Q: What is the target, and where does the antibody sit on it?

A: It is a RidA family protein from Gammaproteobacteria. The modelled site covers its N-terminal strand and the loops around it, plus a loop from later in the chain. All structures and binding effects here are computed predictions, not experimental findings.

Q: These are the starting sequences.

Target: MNKIWSPSTVPAPAANYHQCALIPAGSTRLHIAGQLGIDNEGMVAESAEEQIVLAWTNLRGVLQANQMDMEDLISVRLYLVDRNDMSDYQAAKLRLPFDVGGLPTTLLFVQGLFDERWKVEIEAEAAKLI

Antibody Fv: VH: EVQLQQSGPELVQPGASVKISCKTSGYTFTSYWMHWVKQSHGKSLEWIGGIYPRSGSISYKQSFKDKATLTVDKSSSTAYMELNSLTSEDSAVYYCATSNPAYWGQGTLVTVSA VL: DILLTQSPAILSVSPGERVSFSCRASQSIRHDLHWFQQRINGSPRLLIEYADTLMSGIPSRFSGSGSGTDFTLTINSVESEDIADYYCQQIKSTPQTFGSGTKLEIK

Predicted starting complex, target first:
């Protein structure tokens, strides 16, 4: 199991995330390209909240297709465009049927994503000892 | 050296309030969560809640949400917990603890007597 | 709430013996488990953070292992100053919770 932790020798995280993941030697690694708020029919959801729920759901789908799940995540980069979507981000997390807290997470506000309709993109890495 | 110095013992009447202080030194007060923990006589430790001094973010255990109030004074690097409407079930030793929590205060005994 | 079950309630050993303390979580907490020592009339002292990382100033005879739901604190060669209660704590989920403790006695 990956050791996800926040050493007491550095300033503590201000939110529900950890600062690092220590990965056992010999683990299989999975790089996950940015997941989007797009449903199975290719429709981009209207609200930032719904796009974030979909992006996390799609990310879990990629994990499961590789015989992994959320506990195998070692790094998450979450890209938002609009600072006003922070409330949508928090609301989306409460709706998820799985826990996304306590992961090594970087949240950034970027000038834009590839398509103007996209409000969120979630990039991740996972590792599992097989 | 990290130190957490708590205020002295309290002997109080039912229905009263008490405010316990936790003065810190030897580390950056604003960069670590301050937690409060209750230990009743002969009992295990019970987490009350925590406060992040830089932002003022607070988390409470639900059973303490209406019992305890956590605050900080950043200028004096001091954390506080106020317990209200005291009953005999509140008689315990109360600890402040910080940094995962790596450092603990010496404890403050609160005795509620009729 | 995540329940931590510590066993046994009391360990009675001779000086120099190896002793192990068990902590079992009601659901996976990954490595989000701390071990504490509390001597009589003392405050808790953090021994091991995140299941297996020994804190600065703690004797090397102490070690921690485990992940997920099953965790172990080990004292390789018990000394008389190790007489204390030992607690585990999870920090994975709010509310944070503690085990009921294991008392170490020296024969």

How are residues named?

A: Numbering is sequential along each chain. HC and LC mark the antibody's heavy and light chains, and unmarked residues belong to the target. Each mutant is compared with the parent sequence, the best design up to that point.

Q: What does LC Tyr50Ser do?

A: It is predicted to be neutral, so the parent sequence stays. In CDR-L2, LC Tyr50 lies against target Trp5, Ser6 and His18, while its backbone hydrogen-bonds to Lys3. Serine keeps the bond and the Trp5 contact, which may be enough in this background.

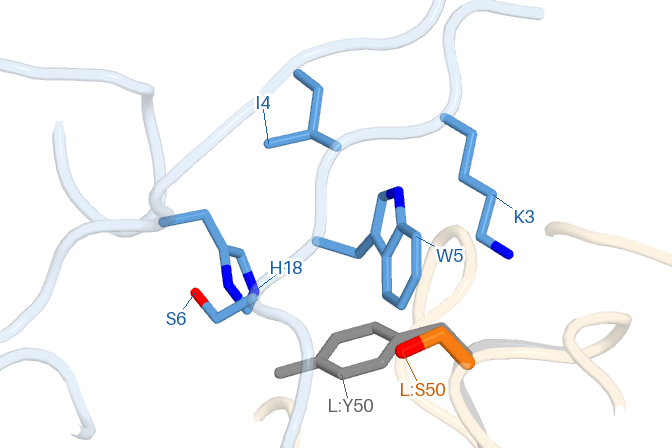
LC Tyr50Ser near target Lys3, Trp5, Ser6 and His18, with the old side chain gray, the new one orange and target residues blue. Here and below, any dashes link polar atoms that lie close in one sampled model; only those that persist from model to model count as bonds in the text.

Q: How about HC Pro101Glu?

A: Predicted affinity increases, and this mutant becomes the parent sequence. The CDR-H3 proline has no stable contact with the target. Glutamate hydrogen-bonds to Ser8 through its own backbone and rests against Thr9. Proline lacks a backbone NH and restricts the chain's shape, so removing it may matter as much as adding the acid.

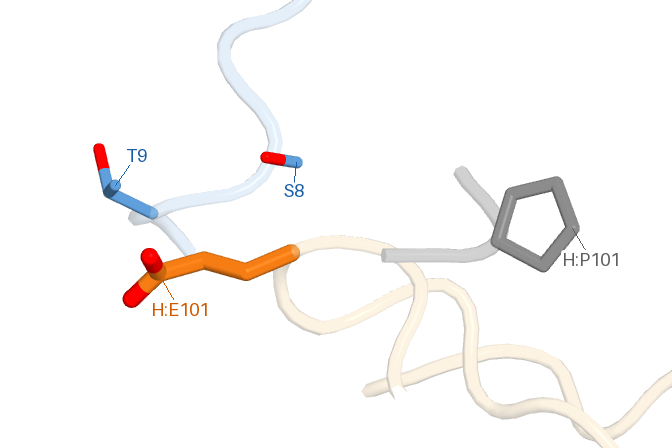
HC Pro101Glu beside target Ser8 and Thr9, with the old binder superimposed on the mutant's pose.

Q: What happens with HC Ser31Val/LC Asp32Glu?

A: The pair is predicted to be beneficial, and both mutations are carried forward. In CDR-H1, valine keeps serine's contact with target Pro11 and its backbone bond to Ala12, while offering the proline ring a more hydrophobic neighbor. In CDR-L1, the longer glutamate retains the hydrogen bond to target His18 and now also lies against it. HC Tyr52 gains contact with Ala12 too. Neither mutation is tested alone, so the credit cannot be divided.

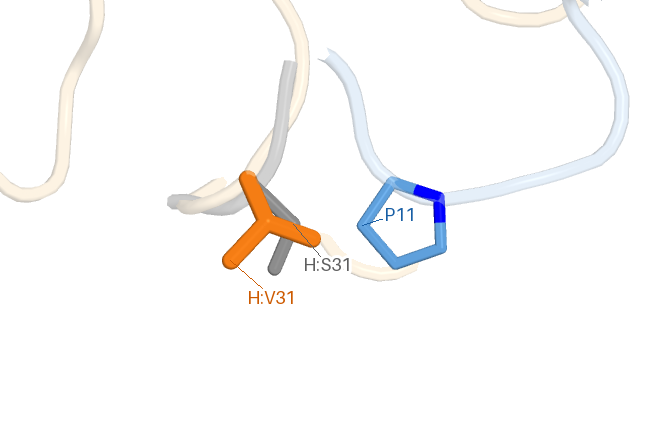
HC Ser31Val next to target Pro11.

Q: And LC Glu49Tyr?

A: Predicted affinity decreases sharply. This framework glutamate hydrogen-bonds to both the backbone and side chain of target Ser8. Tyrosine keeps the backbone bond only and presses against Trp5 and Ser8. Although LC Tyr50 gains a bond to His18, HC Glu101 loses Thr9 and LC Thr53 loses Trp5, suggesting that the ring disturbs its neighbors.

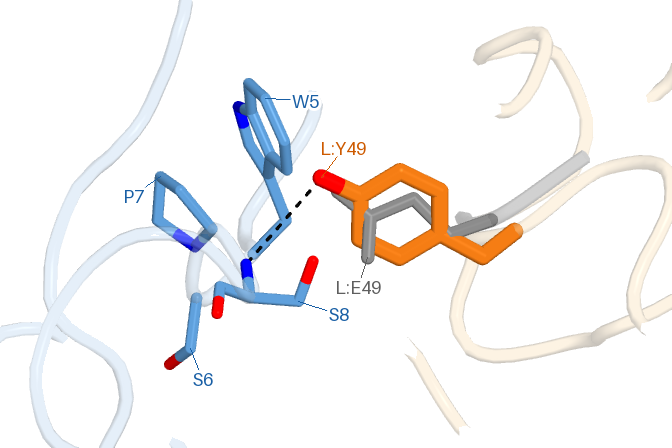
LC Glu49Tyr beside target Trp5, Ser6, Pro7 and Ser8.

Q: How does LC Tyr50His/LC Asp52Ser compare?

A: It is a much poorer predicted binder. In the parent sequence, LC Tyr50 now also hydrogen-bonds to the backbone of target Ser6. Histidine keeps Lys3 and Trp5 but lets go of Ser6 and His18. Nearby in CDR-L2, serine replaces the aspartate's salt bridge to Lys3 with a hydrogen bond. Either loss could contribute, and a new contact between LC Glu49 and Trp5 does not compensate.

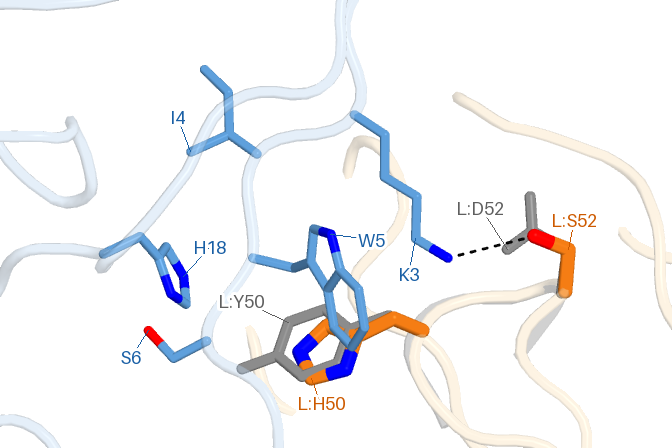
LC Tyr50His/LC Asp52Ser near target Lys3, Trp5, Ser6 and His18.

Q: What about LC Tyr50Gly?

A: This mutation is predicted to be deleterious. The backbone bond to target Lys3 survives, but with no side chain the position gives up Trp5, Ser6 and His18, even as LC Glu49 picks up Trp5. The earlier serine still touches Trp5, but it is tested in a different parent sequence, so the comparison is imperfect.

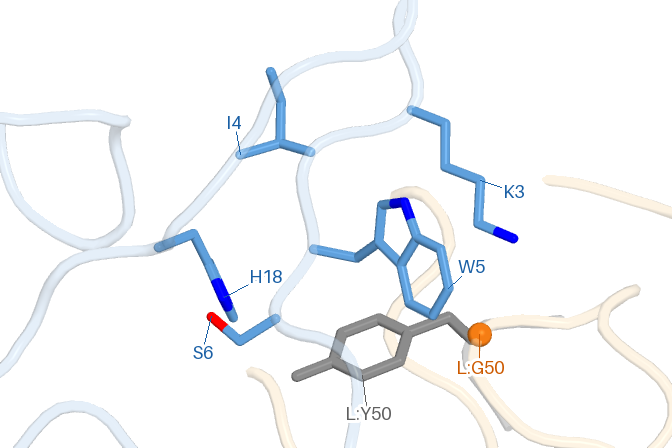
LC Tyr50Gly near target Lys3, Trp5, Ser6 and His18.

Q: What is the effect of LC Glu32Lys?

A: There is a large decrease in predicted affinity. The mutant cannot be placed on the target with confidence, so its contacts are unknown. Glutamate can accept a hydrogen bond from target His18, whereas positively charged lysine cannot, which is a plausible cause.

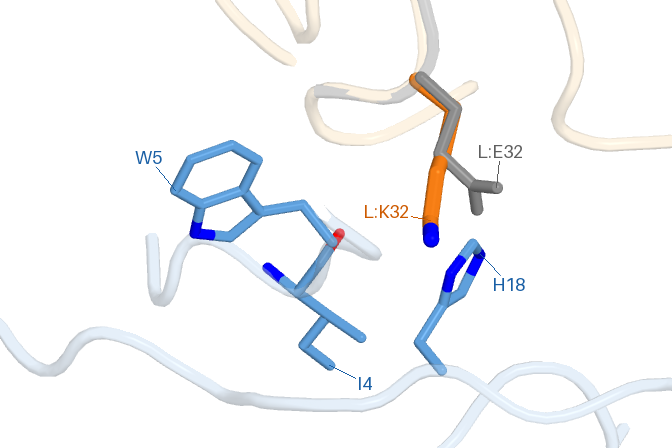
LC Glu32Lys superimposed on the parent's pose, near target Ile4, Trp5 and His18.

Q: How does HC Tyr52Ala fare?

A: It is a poorer predicted binder. The CDR-H2 tyrosine covers target Ala12 and Ala14 and hydrogen-bonds to the Ala12 backbone. With alanine, the antibody adopts a different pose, in which this position meets target Asp99. The ring probably helps hold the original arrangement.

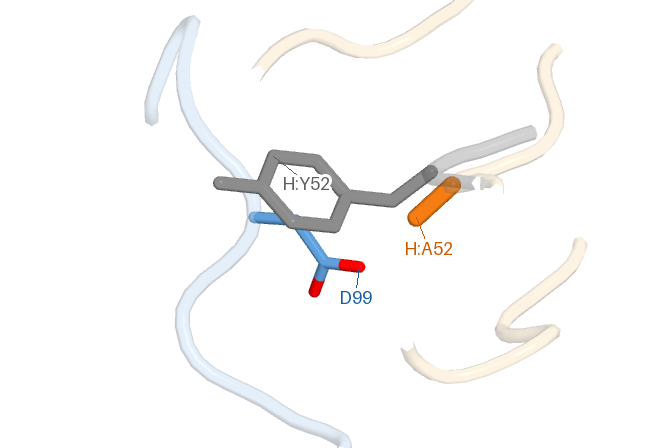
HC Tyr52Ala and target Asp99, with the old binder superimposed on the mutant's pose.

Q: And HC Tyr32Ile?

A: Predicted affinity decreases greatly. This CDR-H1 tyrosine lies against target Val10 and Pro11, while isoleucine makes no lasting contact. HC Trp33 also loses Ala14 and HC Tyr52 loses Ala12, although HC Asn100 gains Ser8. Hydrophobicity alone seems insufficient, and the ring's reach and flat face may be what suit this loop.

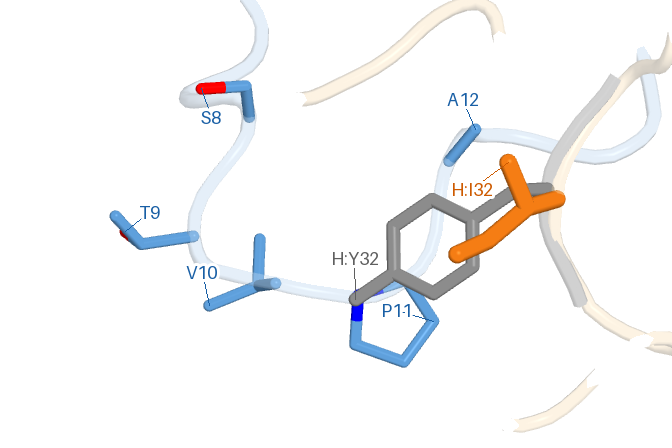
HC Tyr32Ile beside the target loop from Ser8 to Ala12.

Q: What comes of HC Val31Pro/LC Arg30Tyr?

A: The combination is predicted to be deleterious. Proline preserves valine's contacts with target Pro11 and Ala12, though HC Trp33 slips off Ala14. In CDR-L1, tyrosine still touches target Met1 but lacks arginine's hydrogen bond to the Gly102 backbone. A stiffer CDR-H1, the missing bond or both could be responsible.

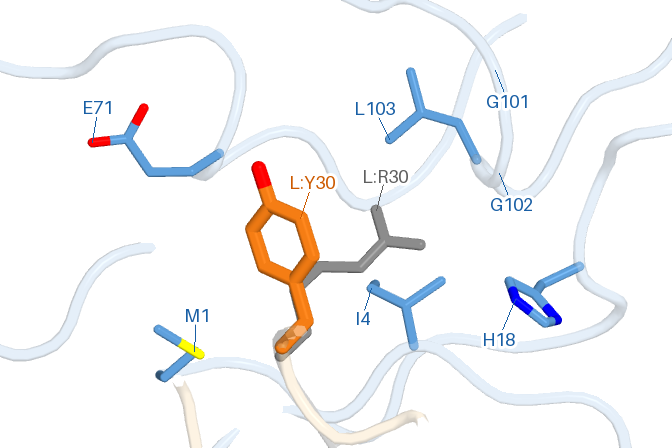
LC Arg30Tyr near target Met1, Gly101, Gly102 and Leu103.

Q: What does HC Trp33Val/LC Tyr50Thr give?

A: A far poorer predicted binder, with a shifted pose. The CDR-H1 tryptophan hydrogen-bonds to the backbone of target Pro13 and touches Ala14, whereas valine ends up at Pro97. Threonine holds none of LC Tyr50's contacts steadily, and HC Tyr52 leaves Ala12 and Ala14. Removing aromatic rings from both chains probably unseats the antibody, but their separate effects are unknown.

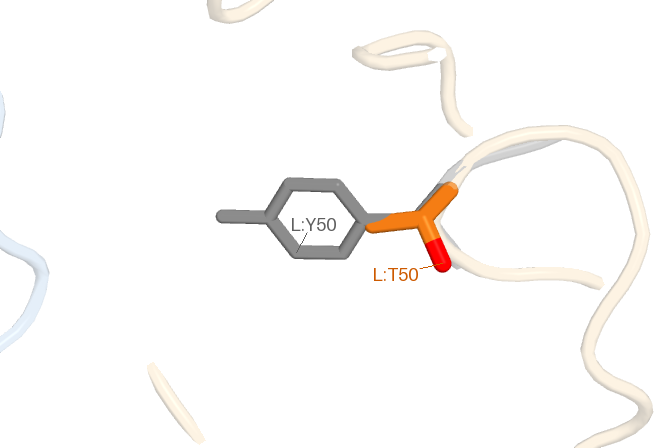
LC Tyr50Thr, with the old binder superimposed on the mutant's pose and no target residue near enough to draw.

Q: How about LC Ser28Ala/LC Glu32Lys?

A: Predicted affinity decreases steeply, and no reliable pose emerges. In the parent sequence, LC Ser28 of CDR-L1 only grazes target Met1, while LC Glu32 bonds to His18. The lysine alone has a similar effect, so it is enough to account for the result, and little can be said about the alanine.

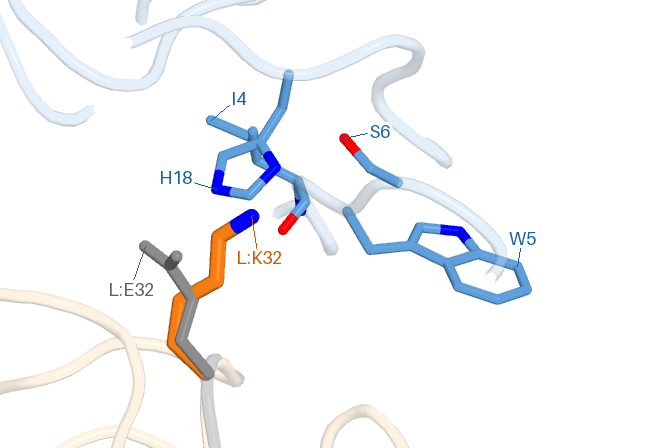
LC Glu32Lys superimposed on the parent's pose, near target Ile4, Trp5, Ser6 and His18.

Q: What happens with LC Tyr50Ile?

A: Predicted affinity decreases. Isoleucine keeps the backbone bond to target Lys3 and nestles against Lys3 and Trp5, but misses Ser6 and His18. LC Glu49 gains contact with Trp5 as LC Thr53 loses it. Tyrosine's wider reach seems useful in this parent sequence, although the neutral serine result shows it is not needed in every background.

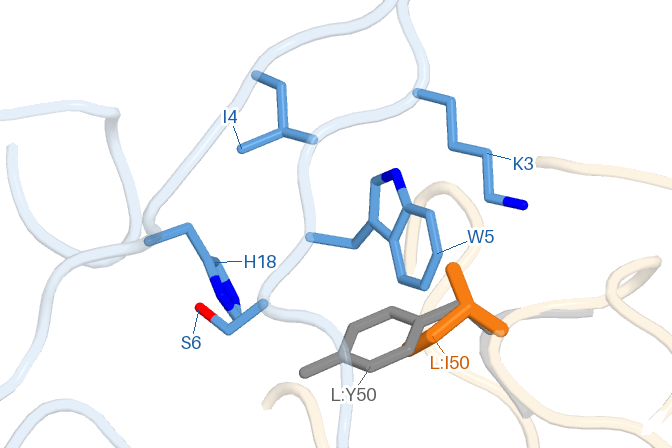
LC Tyr50Ile near target Lys3, Trp5, Ser6 and His18.

Q: And LC Glu49Leu?

A: Leucine is predicted to be deleterious. Its side chain cannot form glutamate's hydrogen bonds to target Ser8 and merely brushes Lys3, Trp5 and Ser8. LC Thr53 also loses Trp5. Together with the tyrosine mutant, this suggests that the position needs a well-placed polar group more than hydrophobic bulk.

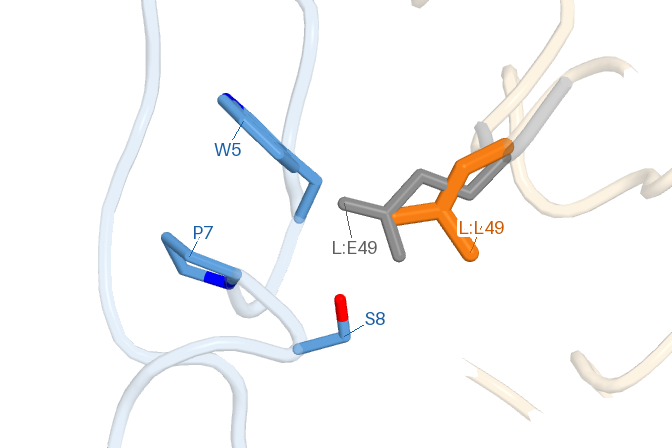
LC Glu49Leu beside target Trp5, Pro7 and Ser8.

Q: What does HC Tyr32Ser do?

A: It is predicted to be strongly deleterious. Serine no longer holds target Val10 or Pro11, HC Trp33 loses Ala14, and HC Glu101 loses Thr9. New contacts from HC Asn100 to Ser6 and Ser8 do not make up for this. Both polar and aliphatic replacements fare badly, which points to the aromatic ring.

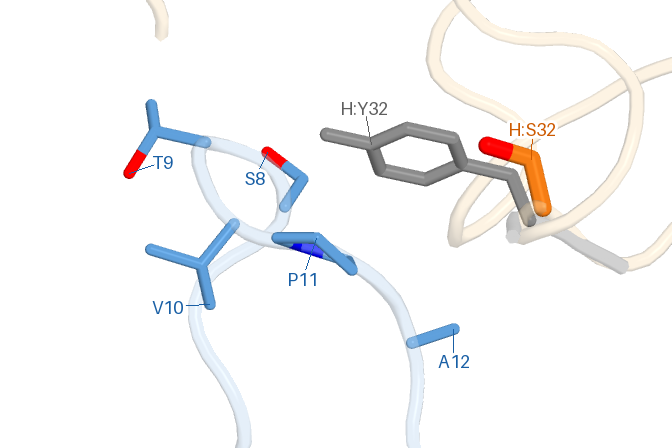
HC Tyr32Ser beside the target loop from Ser8 to Ala12.

Q: Which design is best overall?

A: The one carrying HC Ser31Val/HC Pro101Glu/LC Asp32Glu. It is a far better predicted binder than the starting antibody, and its interface is modelled with confidence.

Final sequence: VH: EVQLQQSGPELVQPGASVKISCKTSGYTFTVYWMHWVKQSHGKSLEWIGGIYPRSGSISYKQSFKDKATLTVDKSSSTAYMELNSLTSEDSAVYYCATSNEAYWGQGTLVTVSA VL: DILLTQSPAILSVSPGERVSFSCRASQSIRHELHWFQQRINGSPRLLIEYADTLMSGIPSRFSGSGSGTDFTLTINSVESEDIADYYCQQIKSTPQTFGSGTKLEIK

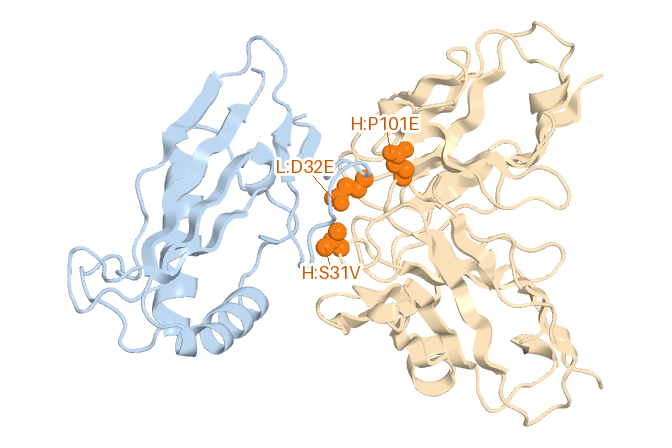
The whole final complex, with the target pale blue, the antibody pale orange and side chains that differ from the start as orange spheres.

Q: What does this target want from a binder?

A: Along the target loop from Val10 to Ala14, the predictions favor aromatic side chains: HC Tyr32, HC Tyr52 and probably HC Trp33, which is only changed in a pair. HC Val31 fits beside Pro11. At Ser8 they favor hydrogen bonding, from the side chain of LC Glu49 and the backbone of HC Glu101.

Target His18 is best served by an acid, LC Glu32, with LC Tyr50 spanning Trp5, Ser6 and His18 in the improved design. The favored design also retains salt bridges from LC Asp52 to Lys3 and LC Lys92 to Asp99, and the bond from LC Arg30 to Gly102, though none is tested alone.

The predictions argue against lysine at LC position 32, tyrosine or leucine in place of LC Glu49, proline at HC position 101, and trading the final design's interface tyrosines for smaller side chains.